Nanobody design against the cyclic AMP receptor protein

The target was the cyclic AMP receptor protein of Gammaproteobacteria, possibly a single domain of it: MTLPGRIAQTLLNLAKQPDAMTHPDGMQIKITRQEIGQIVGCSRETVGRILKMLEDQNLISAHGKTIVVYGTR

Starting nanobody, numbered sequentially along the chain: EVQLVESGGGLVQAGDSLRLSCTASGRTLSTYDVAWFRQAPGKEREFVSVIILSIGYTDYADSVRGRFSISADSAKNTVYLQMNSLKPEDTAVYYCAVGRKLTFDARKSPSGYDHWGQGTQVTVSS

A model of the two together, with the target as the first chain:
């Protein structure tokens, strides 16, 4: 799986964990770009670009460390 | 407008492998979500696998995870479904479908997809 695909999967996995919060559009998680980068093995700047790609694909919204993963529950 | 043609189906025995192809014409696939669904007689169309080509994300139904693999060849405008360790319960008509900018769960529903191929029959005998 590509790096953007691996980040998408990571966010989806976090959204399925018991500590994720419900949201009208899916599930809400709290995670920083630095933390994502540590999980998948890339810089926080690269994570930032990929999160924008995922937003453009209607998979998530990201504001600060708050990420809503769409179409989950 | 996009047109999709599936190929590669056939009659095989349990344990065999097949590779299905979904070739698109009219549009390049690179901006689409491409999914495989299957329908056994008397049953609803069920999700098999999806690829989001723009980001390389893939997912599978639990019943096929570890046995089936979805991939793409952008030069041939084609998506493949490699089906290994086939079981009689995999017998169905297999359809490819394309959609855009679906949410995670919407990608697993037939209603999210705008264009469908005609299907290719896969029959697995015991």
């Amino acid at each position: 799986m590509t790096l953007p695909g691996r980040i998408a999967q990571t966010l989806l996995n976090l959204a399925k964990q018991p500590d994720a919060m419900t949201h009208p559009d899916g599930m809400q998680i709290k995670i920083t770009r630095q933390e994502i980068g540590q999980i998948v093995g890339c810089s926080r700047e690269t994570v930032g670009r990929i999160l924008k790609m995922l937003e453009d694909q209607n998979l998530i919204s990201a504001h600060g460390k708050t990420i809503v993963v769409y179409g989950t529950r | 407008e996009v047109q999709l043609v599936e190929s590669g189906g056939g009659l095989v025995q349990a344990g065999d492998s097949l590779r299905l192809s979904c070739t698109a014409s009219g549009r390049t696939l690179s901006t689409y979500d491409v999914a495989w669904f299957r329908q056994a007689p008397g049953k609803e169309r069920e999700f098999v696998s999806v690829i989001i080509l723009s980001i390389g994300y893939t997912d599978y139904a639990d019943s096929v995870r570890g046995r089936f693999s979805i991939s793409a060849d952008s030069a041939k405008n084609t998506v493949y479904l490699q089906m290994n360790s086939l079981k009689p319960e995999d017998t169905a008509v297999y359809y490819c479908a394309v959609g855009r900018k679906l949410t995670f769960d919407a990608r697993k529903s037939p209603s999210g997809y705008d264009h469908w191929g005609q299907g290719t029959q896969v029959t697995v005998s015991s």

All structures and binding effects described here were computed, and none was measured in an experiment.

Round 1. S54K/Y57F/S109R was applied to the starting design. In binder CDR2, S54 hydrogen-bonded to target Q57 and Y57 lay against target Q9; S109 in CDR3 had no steady contact. Predicted affinity rose, and the variant became the reference, the design carried forward. K54 packed against target Q57, F57 reached target A8 as well as Q9, and binder F104 gained a backbone hydrogen bond with target Y70. R109 made no steady contact. The less polar ring may have suited the helix surface, although no swap was isolated.

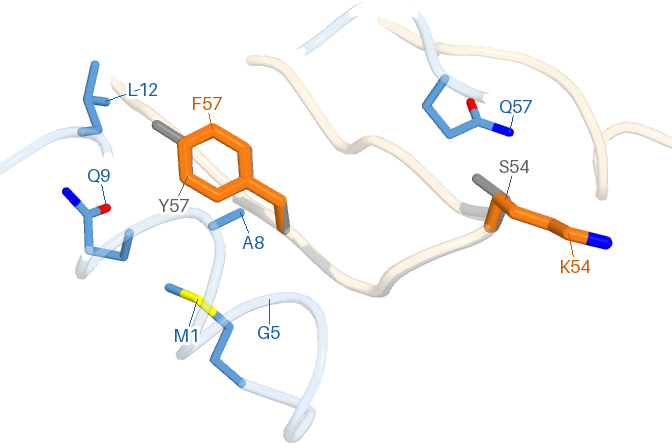
Y57F and S54K near target A8, Q9 and Q57, with old side chains gray, new ones orange and target residues blue. The close-ups each come from a single predicted structure, whose polar contacts are dashed; the discussion ignores those that don't recur across predictions.

Round 2. I55V/F57M changed two CDR2 residues. I55 packed against target P4 and L54 and made backbone hydrogen bonds to T2 and G5, while F57 covered target A8 and Q9. The calculation strongly disfavored the pair. Both new residues kept those partners, and binder R107 now touched target L59, so the contacts did not explain the loss.

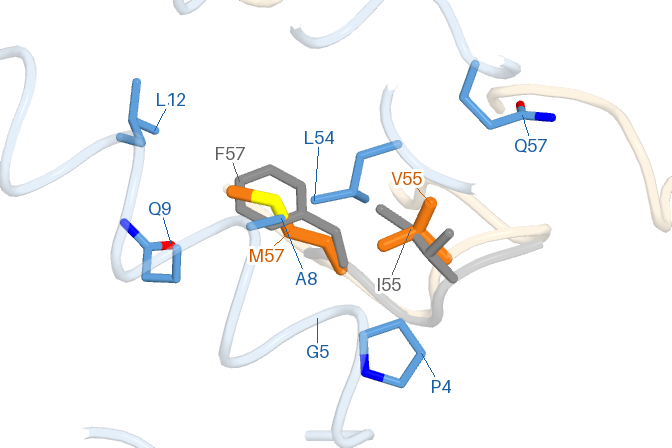
I55V and F57M with target P4, G5, A8, Q9 and L54.

Round 3. I55V/G56H/D105E altered binder I55, which rested on target P4 and L54; G56, which grazed target M1, T2 and G5; and CDR3 residue D105, whose backbone hydrogen-bonded with target G71. Predicted affinity fell sharply. No reliable binding mode emerged. Histidine may have crowded the space left by glycine, but any of the swaps could have been responsible.

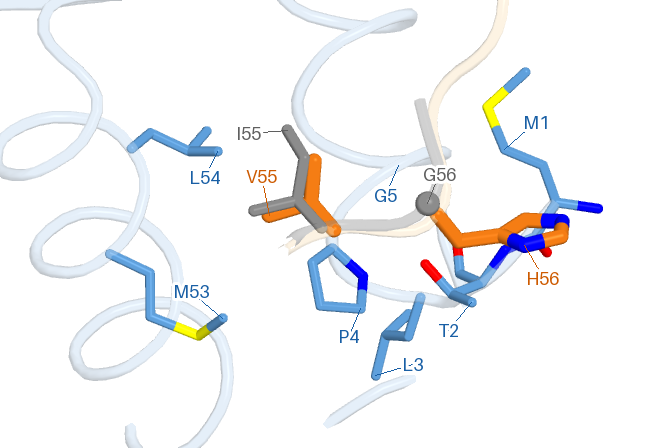
I55V and G56H, laid onto the reference pose, near target T2, P4, G5 and L54.

Round 4. F104I replaced the CDR3 ring that sat among target L12, L59, V69 and T72, its backbone bonded to Y70. This swap was predicted to be highly deleterious. The nanobody could no longer be placed with confidence. Isoleucine is hydrophobic too, but its shorter, branched shape probably could not fill the site as a flat ring did.

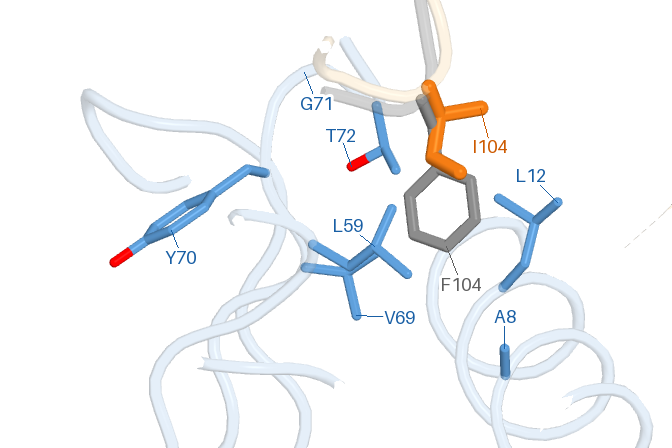
F104I with target L12, L59, V69, Y70 and T72.

Round 5. R107F exchanged a CDR3 arginine that only brushed target L59. The variant was a better predicted binder and became the reference. F107 itself had no steady contact. Instead, binder D33 in CDR1 gained a hydrogen bond to target Q57, and binder I52 packed against that glutamine while binder K54 left it. The benefit therefore seemed indirect, perhaps a resettling of the loops.

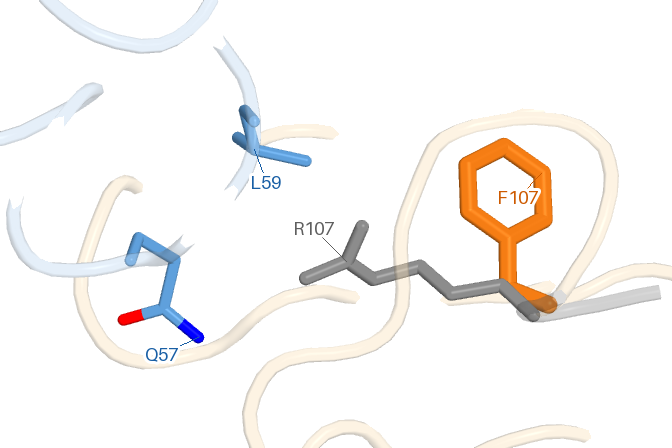
R107F with target Q57 and L59.

Round 6. F57Y/K101T/F104G involved binder F57, now lying over target G5, A8 and Q9, and F104, seated among target L12, L59 and V69. Between them in sequence, CDR3 residue K101 packed against target Q57 and hydrogen-bonded to the D56 backbone and, through its own backbone, to N58. Predicted affinity dropped steeply, leaving no credible pose. Removing the ring at 104 was a plausible cause, though the other swaps may have contributed.

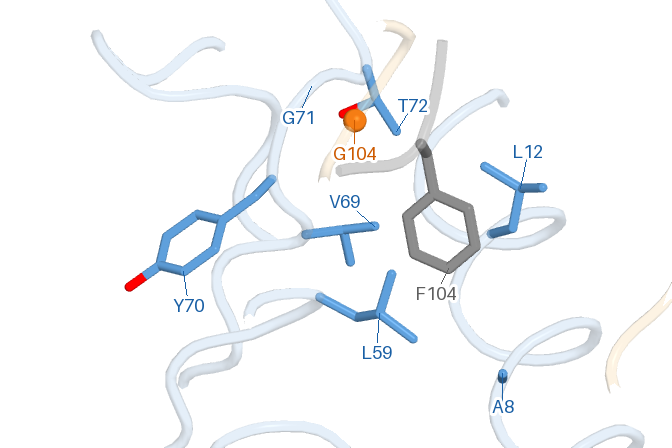
F104G, laid onto the reference pose, with target L12, L59 and V69.

Round 7. F104W enlarged the binder ring that contacted target L12, L59, V69 and T72. The result was a much poorer predicted binder. Yet W104 retained those partners, added packing on target A8 and Y70, and hydrogen-bonded to the L59 backbone. The contacts alone gave no explanation; the bulkier indole may have strained a site better sized for phenylalanine.

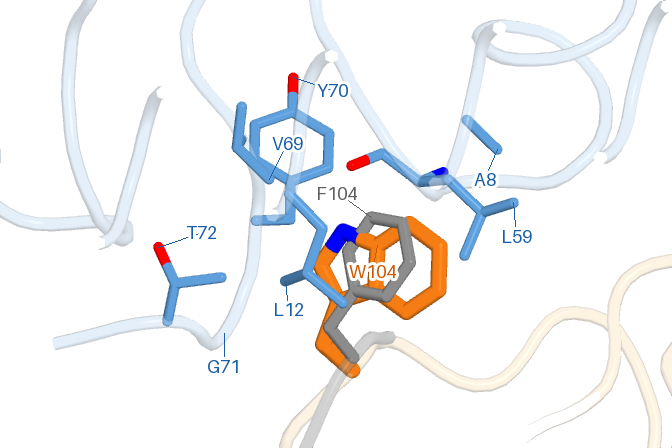
F104W with target A8, L12, L59, V69 and Y70.

Round 8. F104W/D105Y combined the same enlargement with a swap at binder D105, which rested against target G71. The calculation disfavored this variant by a wide margin. Y105 spread over target G71, T72 and R73 and hydrogen-bonded to the R73 backbone. However, W104 lacked the backbone bond to target Y70, binder F57 left target A8, and binder K101 lost its bond to target D56. Tryptophan had been costly alone, so the tyrosine's own effect remained unclear.

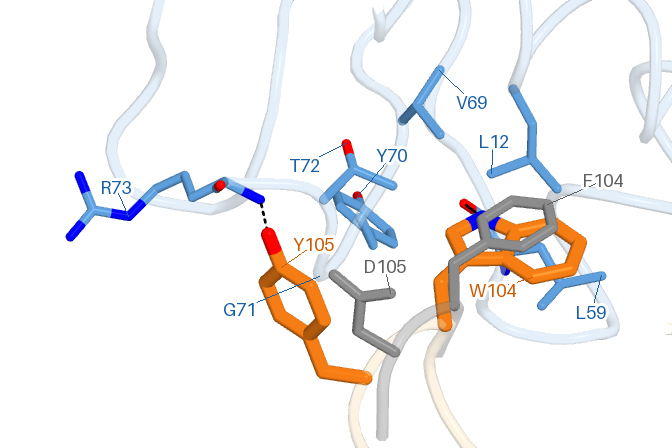
F104W and D105Y with target L59, V69, G71, T72 and R73.

Round 9. F57Y/K101Y/F104A changed the binder residues facing target G5, A8 and Q9, the D56 to N58 stretch, and the L12/L59/V69 patch, respectively. A large fall in predicted affinity followed, and no dependable complex was modelled. Alanine presumably left the hydrophobic patch mostly uncovered, but its effect could not be separated from the loss of the lysine.

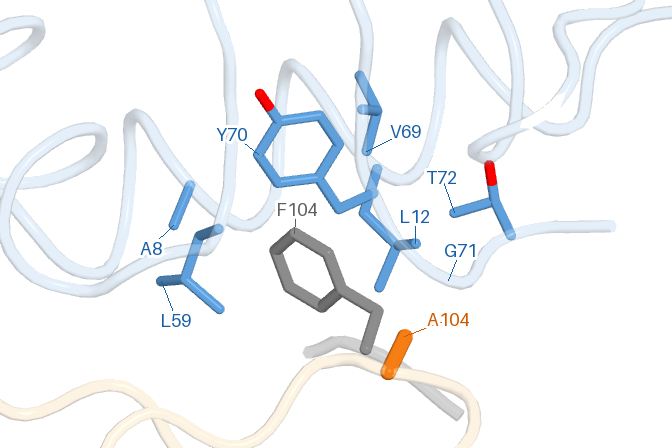
F104A, laid onto the reference pose, with target L12, L59 and V69.

Round 10. T31K/D105G replaced binder T31, a CDR1 residue without steady contact, and D105, which leaned on target G71. The pair was predicted to be neutral and was not carried forward. K31 found no steady partner, while G105 made a backbone hydrogen bond with target G71. Binder K108 also no longer lay near the like-charged target K16. The aspartate side chain appeared dispensable, unless the swaps offset each other.

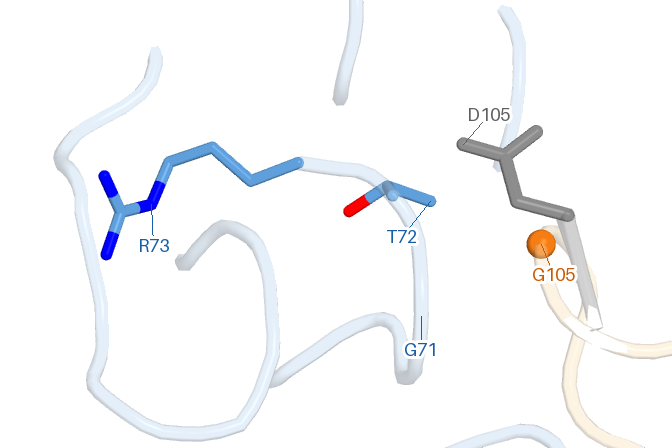
D105G with target G71, T72 and R73.

Round 11. T103P swapped the CDR3 threonine that packed against target Y70. Predicted affinity was essentially unchanged, and the reference stayed. P103 packed against the same tyrosine, suggesting that this position needed only a compact surface and could do without a hydroxyl.

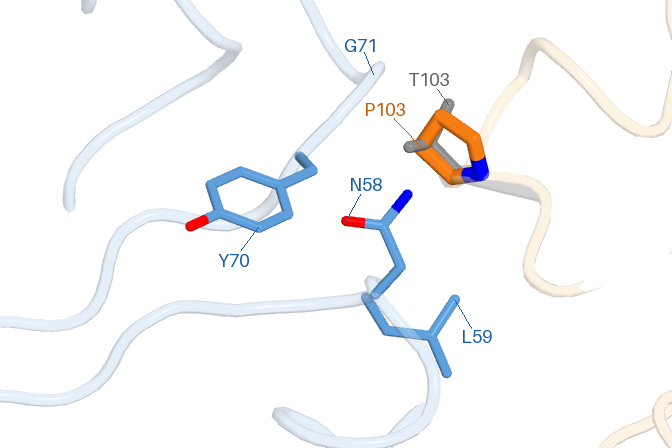
T103P with target N58, L59, Y70 and G71.

Round 12. F57L substituted an aliphatic side chain for the binder ring spanning target G5, A8 and Q9. It was predicted to be strongly deleterious. L57 touched only A8, and binder K108 again moved away from target K16. Small glycine and alanine residues leave a helix face shallow, and a flat ring probably covered it better than leucine could.

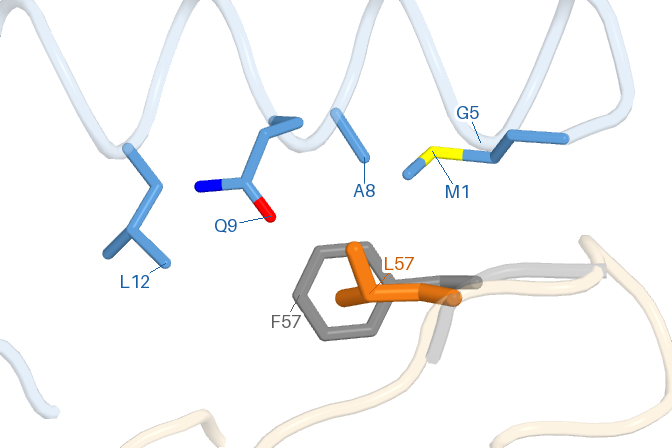
F57L with target G5, A8, Q9 and L12.

Round 13. F57Y/K101P added a hydroxyl to the binder ring over target G5, A8 and Q9, and replaced the lysine that engaged target D56, Q57 and N58. The calculation heavily disfavored the variant and gave no trustworthy pose. Tyrosine had been accommodated in the starting design, so proline was the likelier cause: it lacks both lysine's long, charged side chain and a backbone NH.

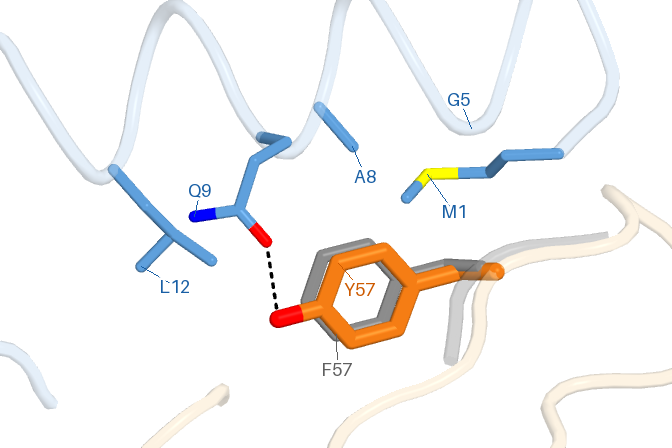
F57Y with target G5, A8, Q9 and L12.

Round 14. I55Q/L102V altered binder I55, packed against target P4 and L54, and CDR3 residue L102, in marginal contact with target Q57 and L59. This was a far poorer predicted binder, with no convincing placement on the target. A polar amide would plausibly have fitted badly against proline and leucine, although L102V was not tested separately.

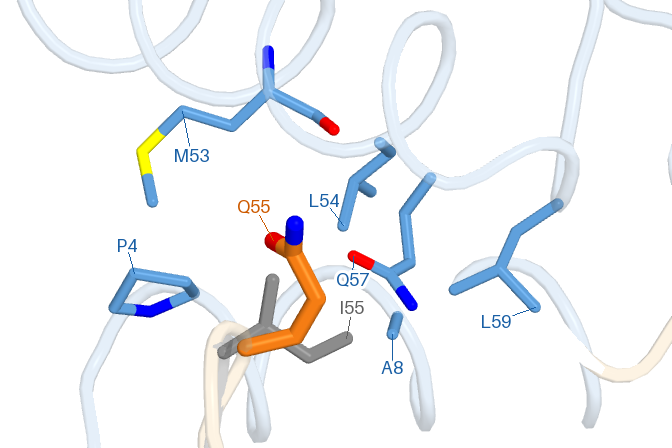
I55Q, laid onto the reference pose, with target P4, M53 and L54.

Round 15. I55S/T58L changed the same isoleucine and binder T58, a CDR2 residue at the fringe of target M1 and Q9. Predicted affinity fell greatly, and the binding mode became uncertain. Small, polar serine probably surrendered the hydrophobic packing on target P4 and L54, but T58L could have shared the blame.

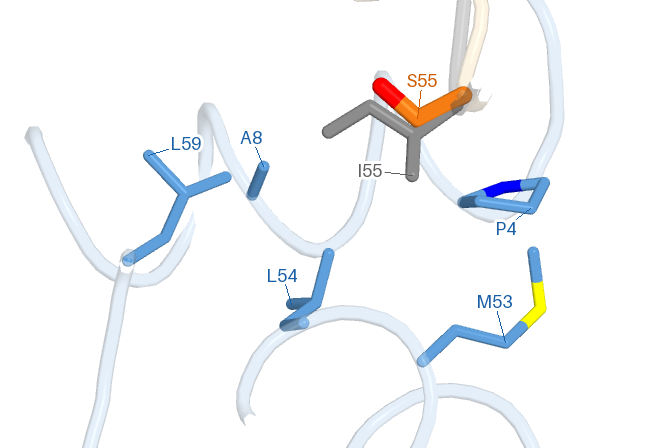
I55S, laid onto the reference pose, with target P4, A8 and L54.

Round 16. F57M, this time alone, replaced the binder ring over target G5, A8 and Q9. The swap was predicted to be very deleterious. M57 kept only Q9, reinforcing the inference that this surface preferred a ring to an aliphatic chain. This swap might also have accounted for round 2, leaving the effect of I55V unresolved.

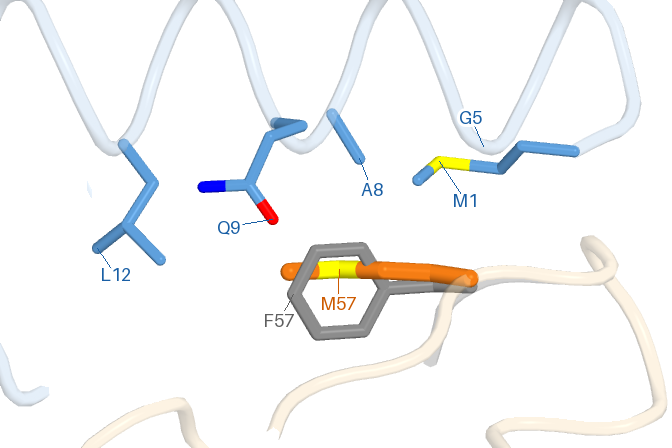
F57M with target G5, A8, Q9 and L12.

Round 17. D105G/F107L replaced binder D105, which lay against target G71, and F107, which had no steady contact. The calculation favored the pair, and it became the reference. G105 formed a backbone hydrogen bond with target G71, while L107 had no steady partner. Binder F57 gained target L12, binder F104 gained target A8, and binder K108 was no longer close to target K16. The rings may have seated more fully. D105G had been neutral alongside T31K, so the gain could have come from F107L or from the combination.

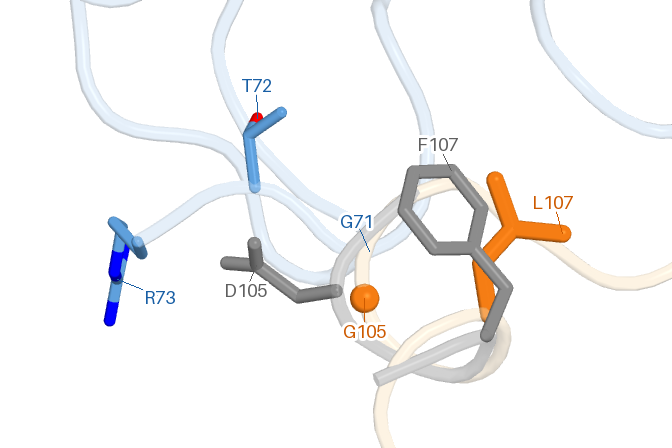
D105G and F107L, with target G71, T72 and R73.

The best design overall was that of round 17. It carried S54K/Y57F/D105G/R107L/S109R and was a far better predicted binder than the start, with a confidently modelled interface.

Final sequence: EVQLVESGGGLVQAGDSLRLSCTASGRTLSTYDVAWFRQAPGKEREFVSVIILKIGFTDYADSVRGRFSISADSAKNTVYLQMNSLKPEDTAVYYCAVGRKLTFGALKRPSGYDHWGQGTQVTVSS

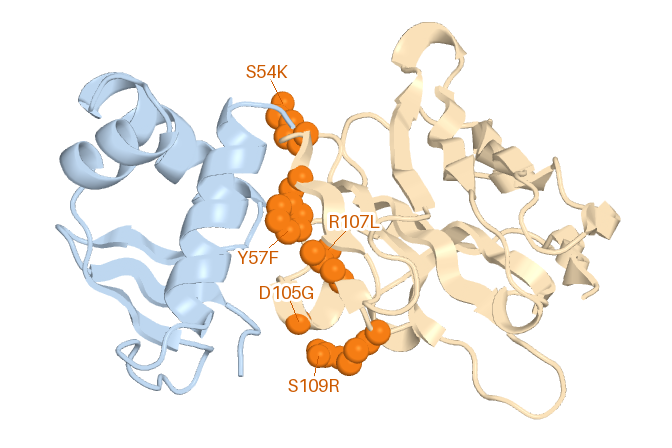
The final complex, with the target pale blue, the binder pale orange and side chains that differ from the start as orange spheres.

For this target, the predictions favored two binder phenylalanines: F104 against target A8, L12, L59 and V69, and F57 across target A8, Q9 and L12. Isoleucine and tryptophan at 104, and leucine and methionine at 57, were each strongly disfavored alone. Binder I55 supplied hydrophobic packing on target P4 and L54, and K101 gave a long, polar reach to target D56 through N58. Every variant changing either fared much worse in the calculation, though always with other swaps present.

Around these residues, the favored design had binder D33 hydrogen-bonding to target Q57, binder I52 packing on target Q57 and L59, and backbone bonds from binder 104 and 105 to target Y70 and G71. Threonine or proline served at binder 103, glycine sufficed at 105, and uncharged hydrophobic residues at 107 accompanied predicted gains without steady contact. The predictions argued against shrinking or enlarging the two rings, against polar residues at 55 (more tentatively), and against treating extra contacts as evidence of a better fit.